Side-Chain Replacements in a Minibinder for a DUF503 Protein

The target is a DUF503 domain-containing protein from Actinomycetota, possibly one domain of a longer chain. Its binding site is a set of strands with neighboring loops and helices, offering both nonpolar side chains and backbone groups for hydrogen bonding. All structures and binding outcomes described here are computed, not measured.

Target sequence: MRIDLHINESQSLKSKRAVLRPLLARLEKMHLSVAEIDHQDSWQLAAVGVAVVAPQAGRLIEIIESVKRVAYSDPRVEVVGITVSHLEES

Starting binder, 92 residues: VSEEELRAILSLDPEEAIRKLRDILRELSAEPGASEDELVELAHILMKVYLDMIAAASSREEKIRIHREMKRDLREFAKANGFAVDVGFNLN

The binder meets this site with its third and fourth helices, a short strand and a tail loop. Each mutant is made from the baseline, the best design so far, and compared with it.

It is through A55G that the binder is first modified, and its predicted affinity for the target rises. Position 55, in the third helix, makes a backbone hydrogen bond to target Gln40 as either alanine or glycine. Elsewhere, binder Gly88 gains a backbone bond with target Met1, while a few packing contacts lapse. Removing the methyl group may let the binder settle differently against the target, though the local contacts do not explain the gain. This mutant becomes the baseline.

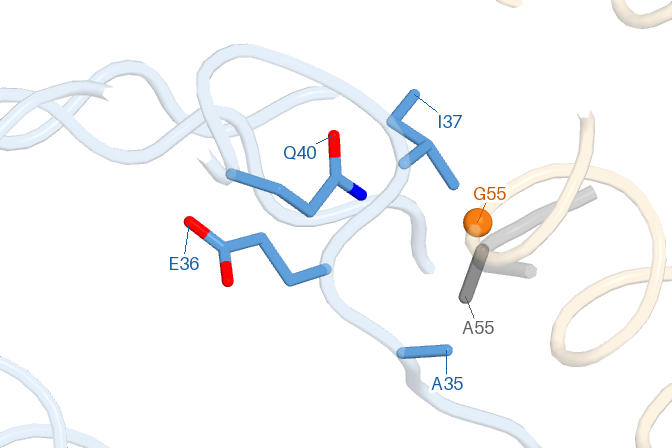
A55G near target Ala35, Glu36, Ile37 and Gln40, with the old side chain gray, the new one orange and target residues blue. Each close-up shows one of several predicted models, with close polar atoms joined by dashes; the text counts only contacts that most of the models share.

For V40M, the predicted effect on binding is essentially null. Binder Val40, in the third helix, rests against target Pro55, and the longer methionine also reaches Val53 and Ala54. Binder Phe83 meanwhile loses contact with that same Ala54, so packing may simply be redistributed. Valine stays.

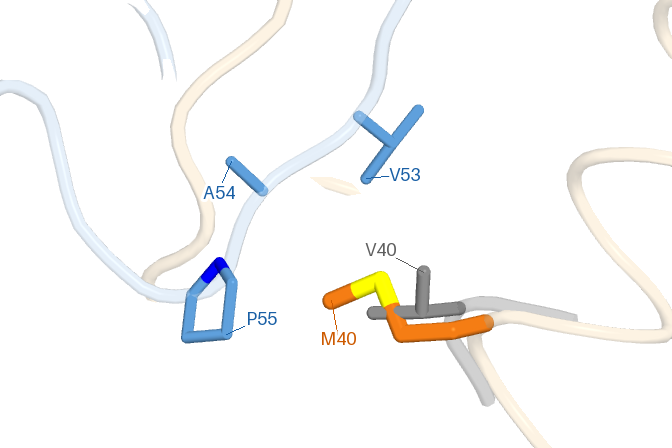
V40M beside target Val53, Ala54 and Pro55.

When K63T and D86W are modeled together, the complex is greatly destabilized. Binder Lys63, in the fourth helix, hydrogen bonds to the backbone of target Ile37, whereas the short threonine finds no lasting partner. On the binder's strand, tryptophan preserves the backbone pairing of Asp86 with target Val52 but loses its hydrogen bonds to the backbone of Met1 and Ser85. Binder Gly88 also loses its bond to target Ser85, and binder Arg60 its salt bridge to target Asp38. The lost polar contacts are a plausible cause, but either replacement could be responsible, and neither is kept.

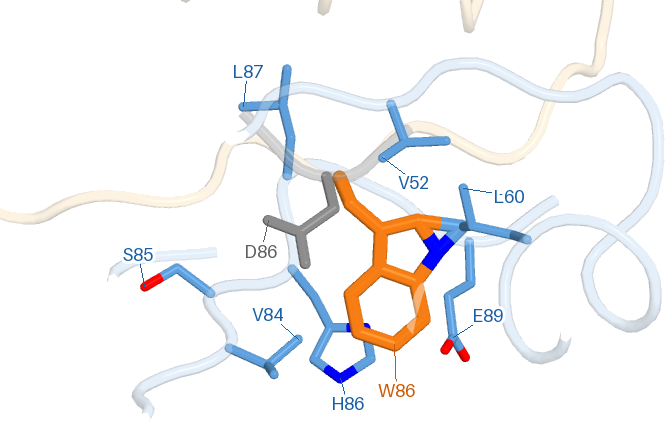
D86W among target Val52, Leu60, Val84, Ser85 and His86.

The binder carrying F83Y roughly matches the baseline in predicted binding. Either aromatic ring at this strand position lies against target Val53, Ala54 and Pro55. The mutant adds a backbone hydrogen bond with target Glu89, but the ring appears to do the useful work, and the extra hydroxyl brings no evident benefit. Phenylalanine remains.

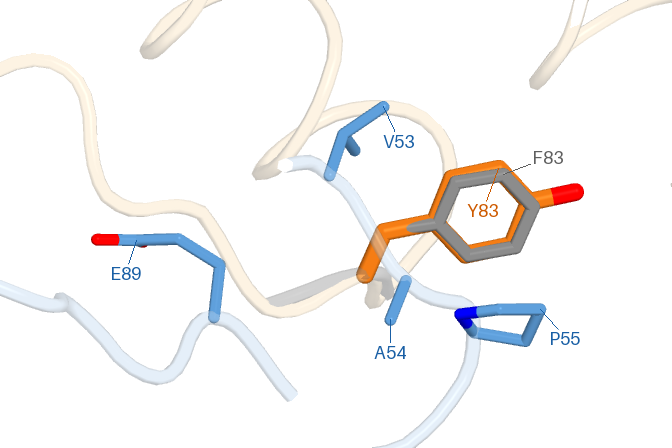
F83Y beside target Val53, Ala54, Pro55 and Glu89.

Binding is next evaluated for M47W with G55Q, a pair predicted to hurt it severely. Binder Met47, in the third helix, lies across target Ala51, Val52 and Val53, while tryptophan contacts only Ala51. Glutamine at 55 merely grazes target Ala35, Glu36 and Gln40, without the backbone bond that glycine makes. The hydrogen bonds from binder Lys63 and Gly88 to target Ile37 and Ser85, respectively, also disappear. Added bulk at either position may keep the helix from seating properly, and both replacements are discarded.

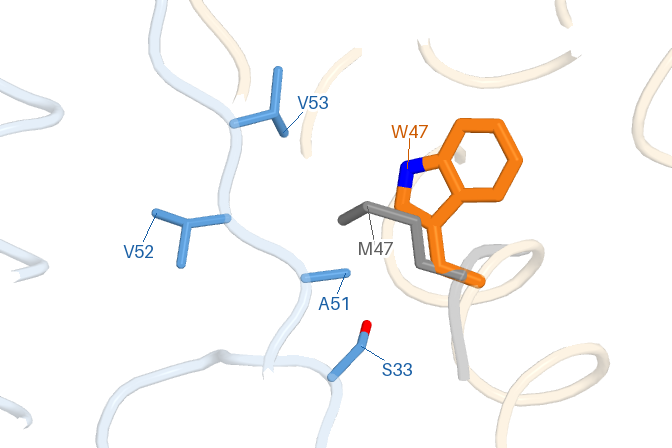
M47W beside target Ser33, Ala51, Val52 and Val53.

In the mutant with L51N and K79E, the binder's predicted hold on the target is far weaker. No reliable bound arrangement emerges, so the new contacts are unknown. In the baseline, Leu51 of the third helix packs against target Ser33 and Val34, while Lys79 of the fourth only brushes target Glu89. Asparagine removes a nonpolar surface, and glutamate puts a negative charge near an acidic residue. Either could be costly, and the baseline stands.

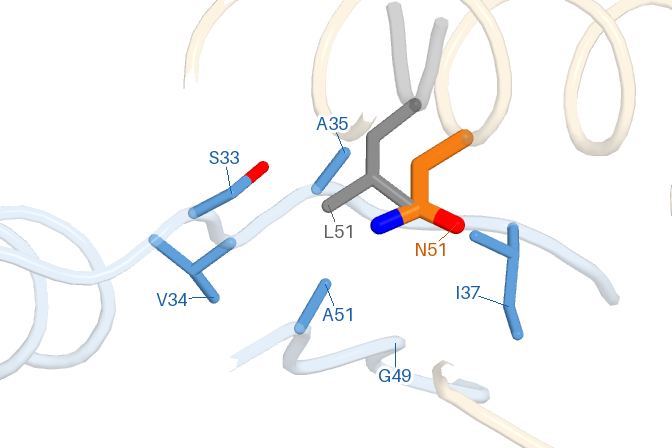
L51N near target Ser33, Val34, Ala35 and Ile37.

With R60I and A84F introduced together, predicted affinity holds about steady. Isoleucine in the fourth helix gives up the salt bridge from binder Arg60 to target Asp38. Phenylalanine on the strand retains the backbone pairing of Ala84 with target Ala54 and its contact with Ala57, and trades Leu60 for Pro55, Gln56, Glu88 and Glu89. A loss and a gain may cancel, or both may be minor. Neither replacement is carried forward.

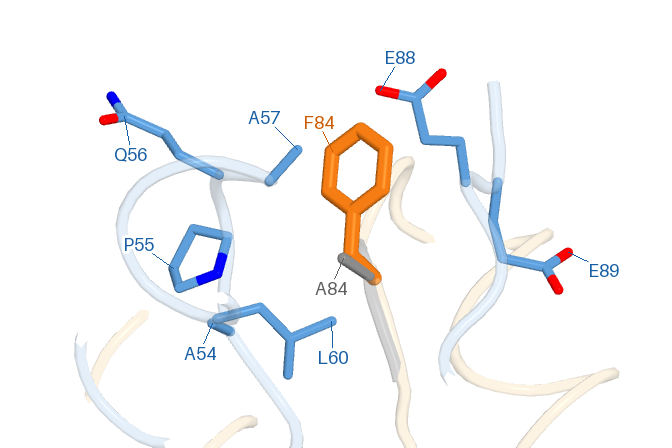
A84F near target Ala54, Pro55, Gln56, Ala57, Glu88 and Glu89.

The computed effect of H44N with V87I is negligible. Like histidine, asparagine at this third-helix position packs against target Leu32 and makes a backbone hydrogen bond to Ser33, and it adds a bond to the backbone of His31. At tail position 87, valine only skims target Ala51, and isoleucine skims Ala51 and Val52. The existing interactions survive, which probably explains the tolerance. The baseline is retained.

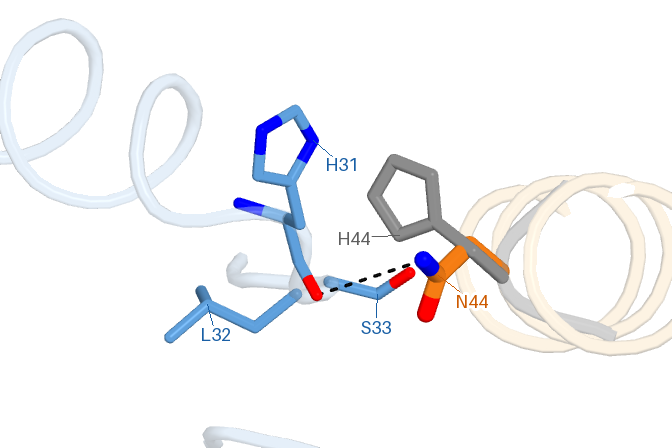
H44N beside target His31, Leu32 and Ser33.

When K79R is modeled, the stability of the complex is practically unaffected. Binder Lys79 has only glancing contact with target Glu89, and arginine has no persistent contact with the target. Both are positive, so this mutant says little about the earlier charge reversal. Lysine stays.

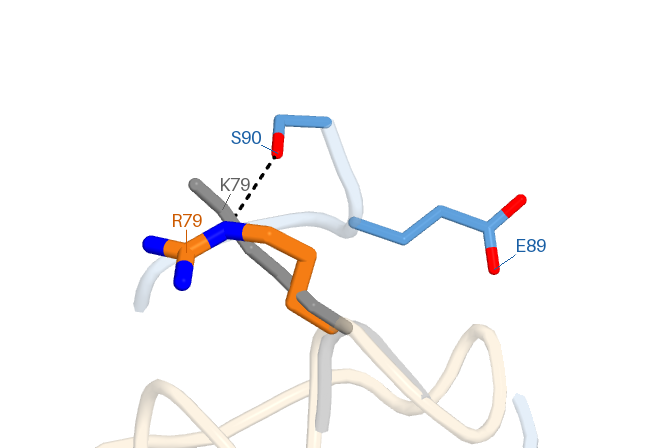
K79R near target Glu89 and Ser90.

The binder carrying M47H and R75H falls far below the baseline in predicted binding. Histidine at 47, like tryptophan, keeps target Ala51 but loses Val52 and Val53, and binder Gly88 again loses its bond to target Ser85. In the fourth helix, Arg75 has no stable target contact, and its replacement just grazes target Leu87. Suspicion therefore falls on position 47, where a rigid ring may follow the strand less well than flexible methionine, although R75H is not excluded. The pair is dropped.

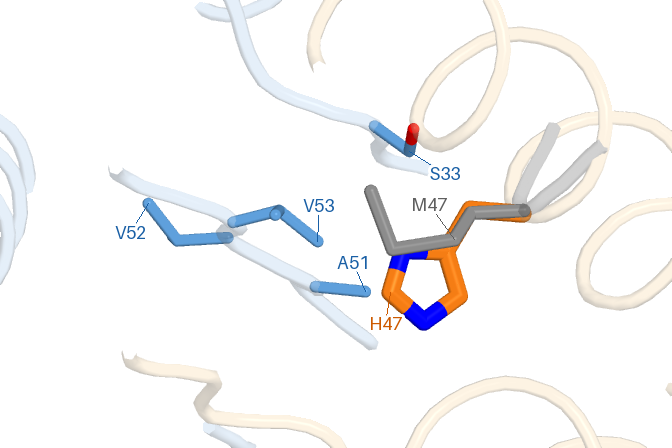
M47H beside target Ser33, Ala51, Val52 and Val53.

Evaluated together, L74V and D86N are predicted to help binding. Binder Leu74, in the fourth helix, has no regular target contact, and valine lightly touches target Val53. Asparagine at 86 keeps the aspartate's backbone pairing with target Val52 and its bonds to the backbone of Met1 and Ser85. It adds another hydrogen bond to Ser85, though its packing narrows to Leu60. A neutral amide can donate as well as accept hydrogen bonds, and may be easier to bury here than a carboxylate.

Other contacts shift too. Binder His44 gains packing against target Val53, binder Arg75 reaches target Glu88, and the backbone of binder Phe83 bonds to target Ser90. Binder Ala84 and Val85 lose contacts with target Leu60 and Leu87, respectively. The credit cannot be divided between the replacements, and both enter the baseline.

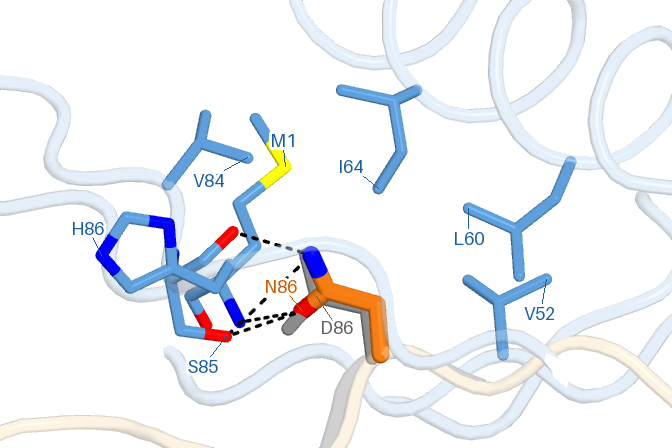
D86N among target Met1, Val52, Leu60, Ile64 and Ser85.

In the A84S mutant, the predicted hold on the target is little changed. Serine preserves the binder strand's pairing with target Ala54 and its packing on Ala57, and adds a hydrogen bond to the Ala57 backbone. That bond may only repay the cost of taking a hydroxyl out of water. Alanine is retained.

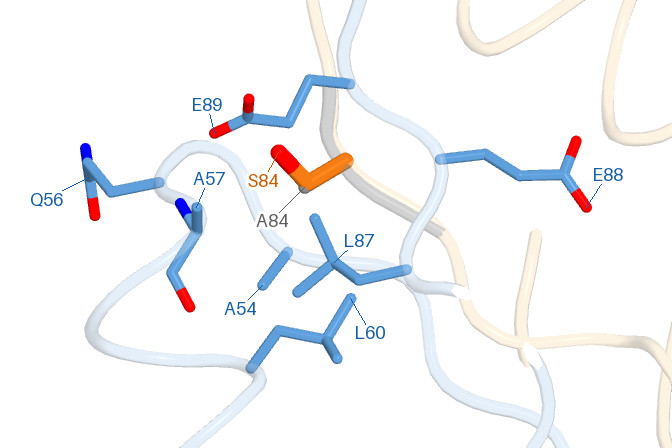
A84S near target Ala54, Gln56, Ala57 and Leu60.

The replacement N86Q leaves predicted affinity about level. Glutamine keeps the pairing with target Val52, the packing on Leu60 and hydrogen bonds to Met1 and Ser85. It loses the bond to the Ser85 backbone but adds packing on Met1, while binder Leu91 slips off target Ile37. Either amide seems to suit the position, and asparagine stays.

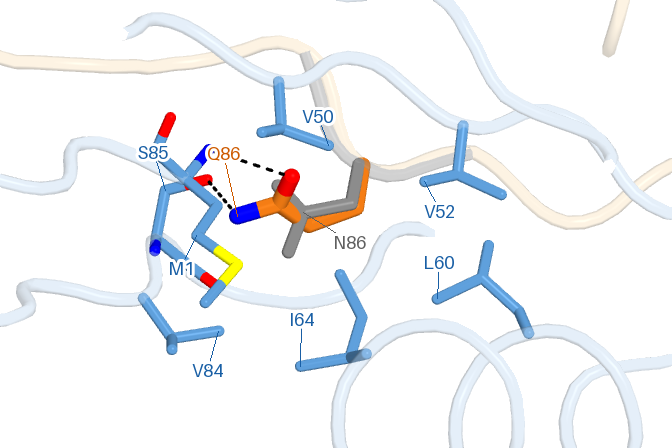
N86Q among target Met1, Val52, Leu60 and Ser85.

For M47D with L91K, the predicted effect is strongly unfavorable. The mutant has no dependable docked structure from which to read contacts. In the baseline, Met47 covers target Ala51 through Val53, and Leu91, in the tail, packs against target Ile37. Placing charges at these nonpolar contacts is probably expensive, but the share of each is unknown. Neither is adopted.

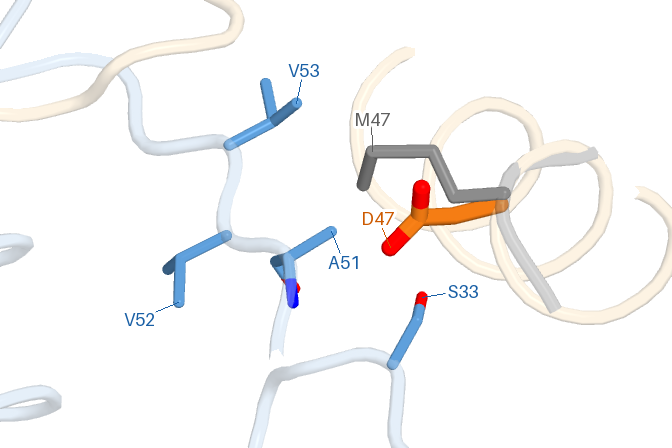
M47D, laid onto the baseline's pose, near target Ser33, Ala51, Val52 and Val53.

When E36L is modeled, the complex is about as stable as before. Binder Glu36, in the third helix, rests on target Pro55, while leucine makes no sustained target contact. Since both the charge and the contact can go, the position appears peripheral. Glutamate remains.

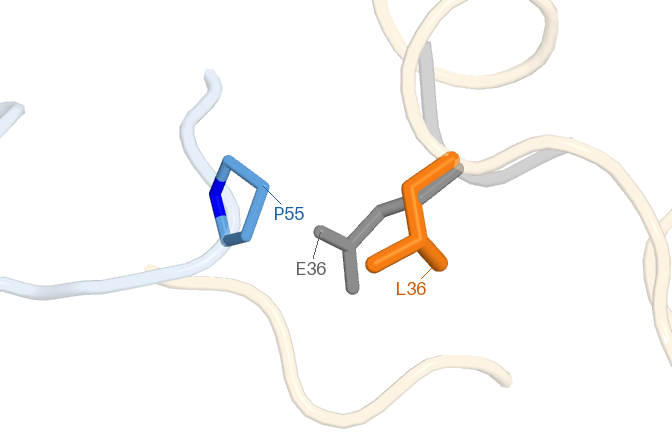
E36L near target Pro55.

The binder carrying L91Q greatly underperforms the baseline in predicted binding. Glutamine loses the leucine's packing against target Ile37. Despite some new packing elsewhere, binder Arg75 also loses its salt bridge to target Glu88, and binder Phe83 its bond to target Ser90. A nonpolar side chain at 91 may help position the tail and the neighboring strand. The Ile37 contact alone is an incomplete explanation, because N86Q loses it without a predicted penalty. Leucine is kept.

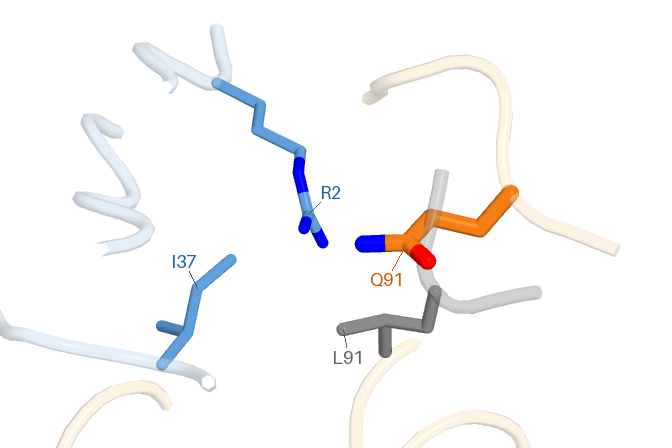
L91Q near target Arg2 and Ile37.

The best design overall carries A55G, L74V and D86N. It is predicted to bind far better than the starting binder, and its interface is modeled with confidence.

Final sequence: VSEEELRAILSLDPEEAIRKLRDILRELSAEPGASEDELVELAHILMKVYLDMIGAASSREEKIRIHREMKRDVREFAKANGFAVNVGFNLN

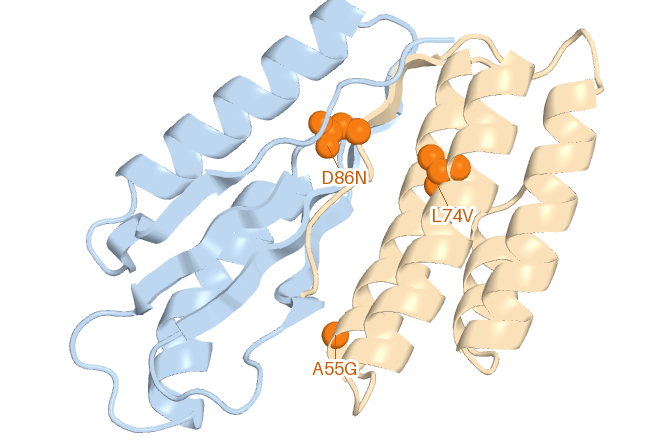
The final complex, with the target pale blue, the binder pale orange and side chains that differ from the start as orange spheres.

For this target, the predictions favor a binder that combines nonpolar packing with backbone pairing. In the third helix, they favor flexible Met47 over target Ala51 through Val53, Leu51 against target Ser33 and Val34, and glycine at 55 beside target Gln40. On the strand, they favor an aromatic ring at 83, backbone bonds from 84 and 86 to target Ala54 and Val52, and a neutral amide at 86, tested alongside Val74. In the tail, they favor nonpolar Leu91. Binder Lys48 forms a salt bridge with target Glu28 but is untested, while positions 36, 40, 44, 84 and 87 tolerate the alternatives tried.

The clearest thing to avoid is a polar residue at 91, where a single replacement causes a large predicted loss. Rings or negative charge at 47, asparagine at 51, glutamine at 55, threonine at 63 and tryptophan at 86 also warrant caution, although each is disfavored only as part of a pair. Finally, the predictions favor preserving the hydrogen bonds from binder Lys63 to target Ile37 and from binder Gly88 to target Ser85, whose loss repeatedly accompanies weaker computed binding.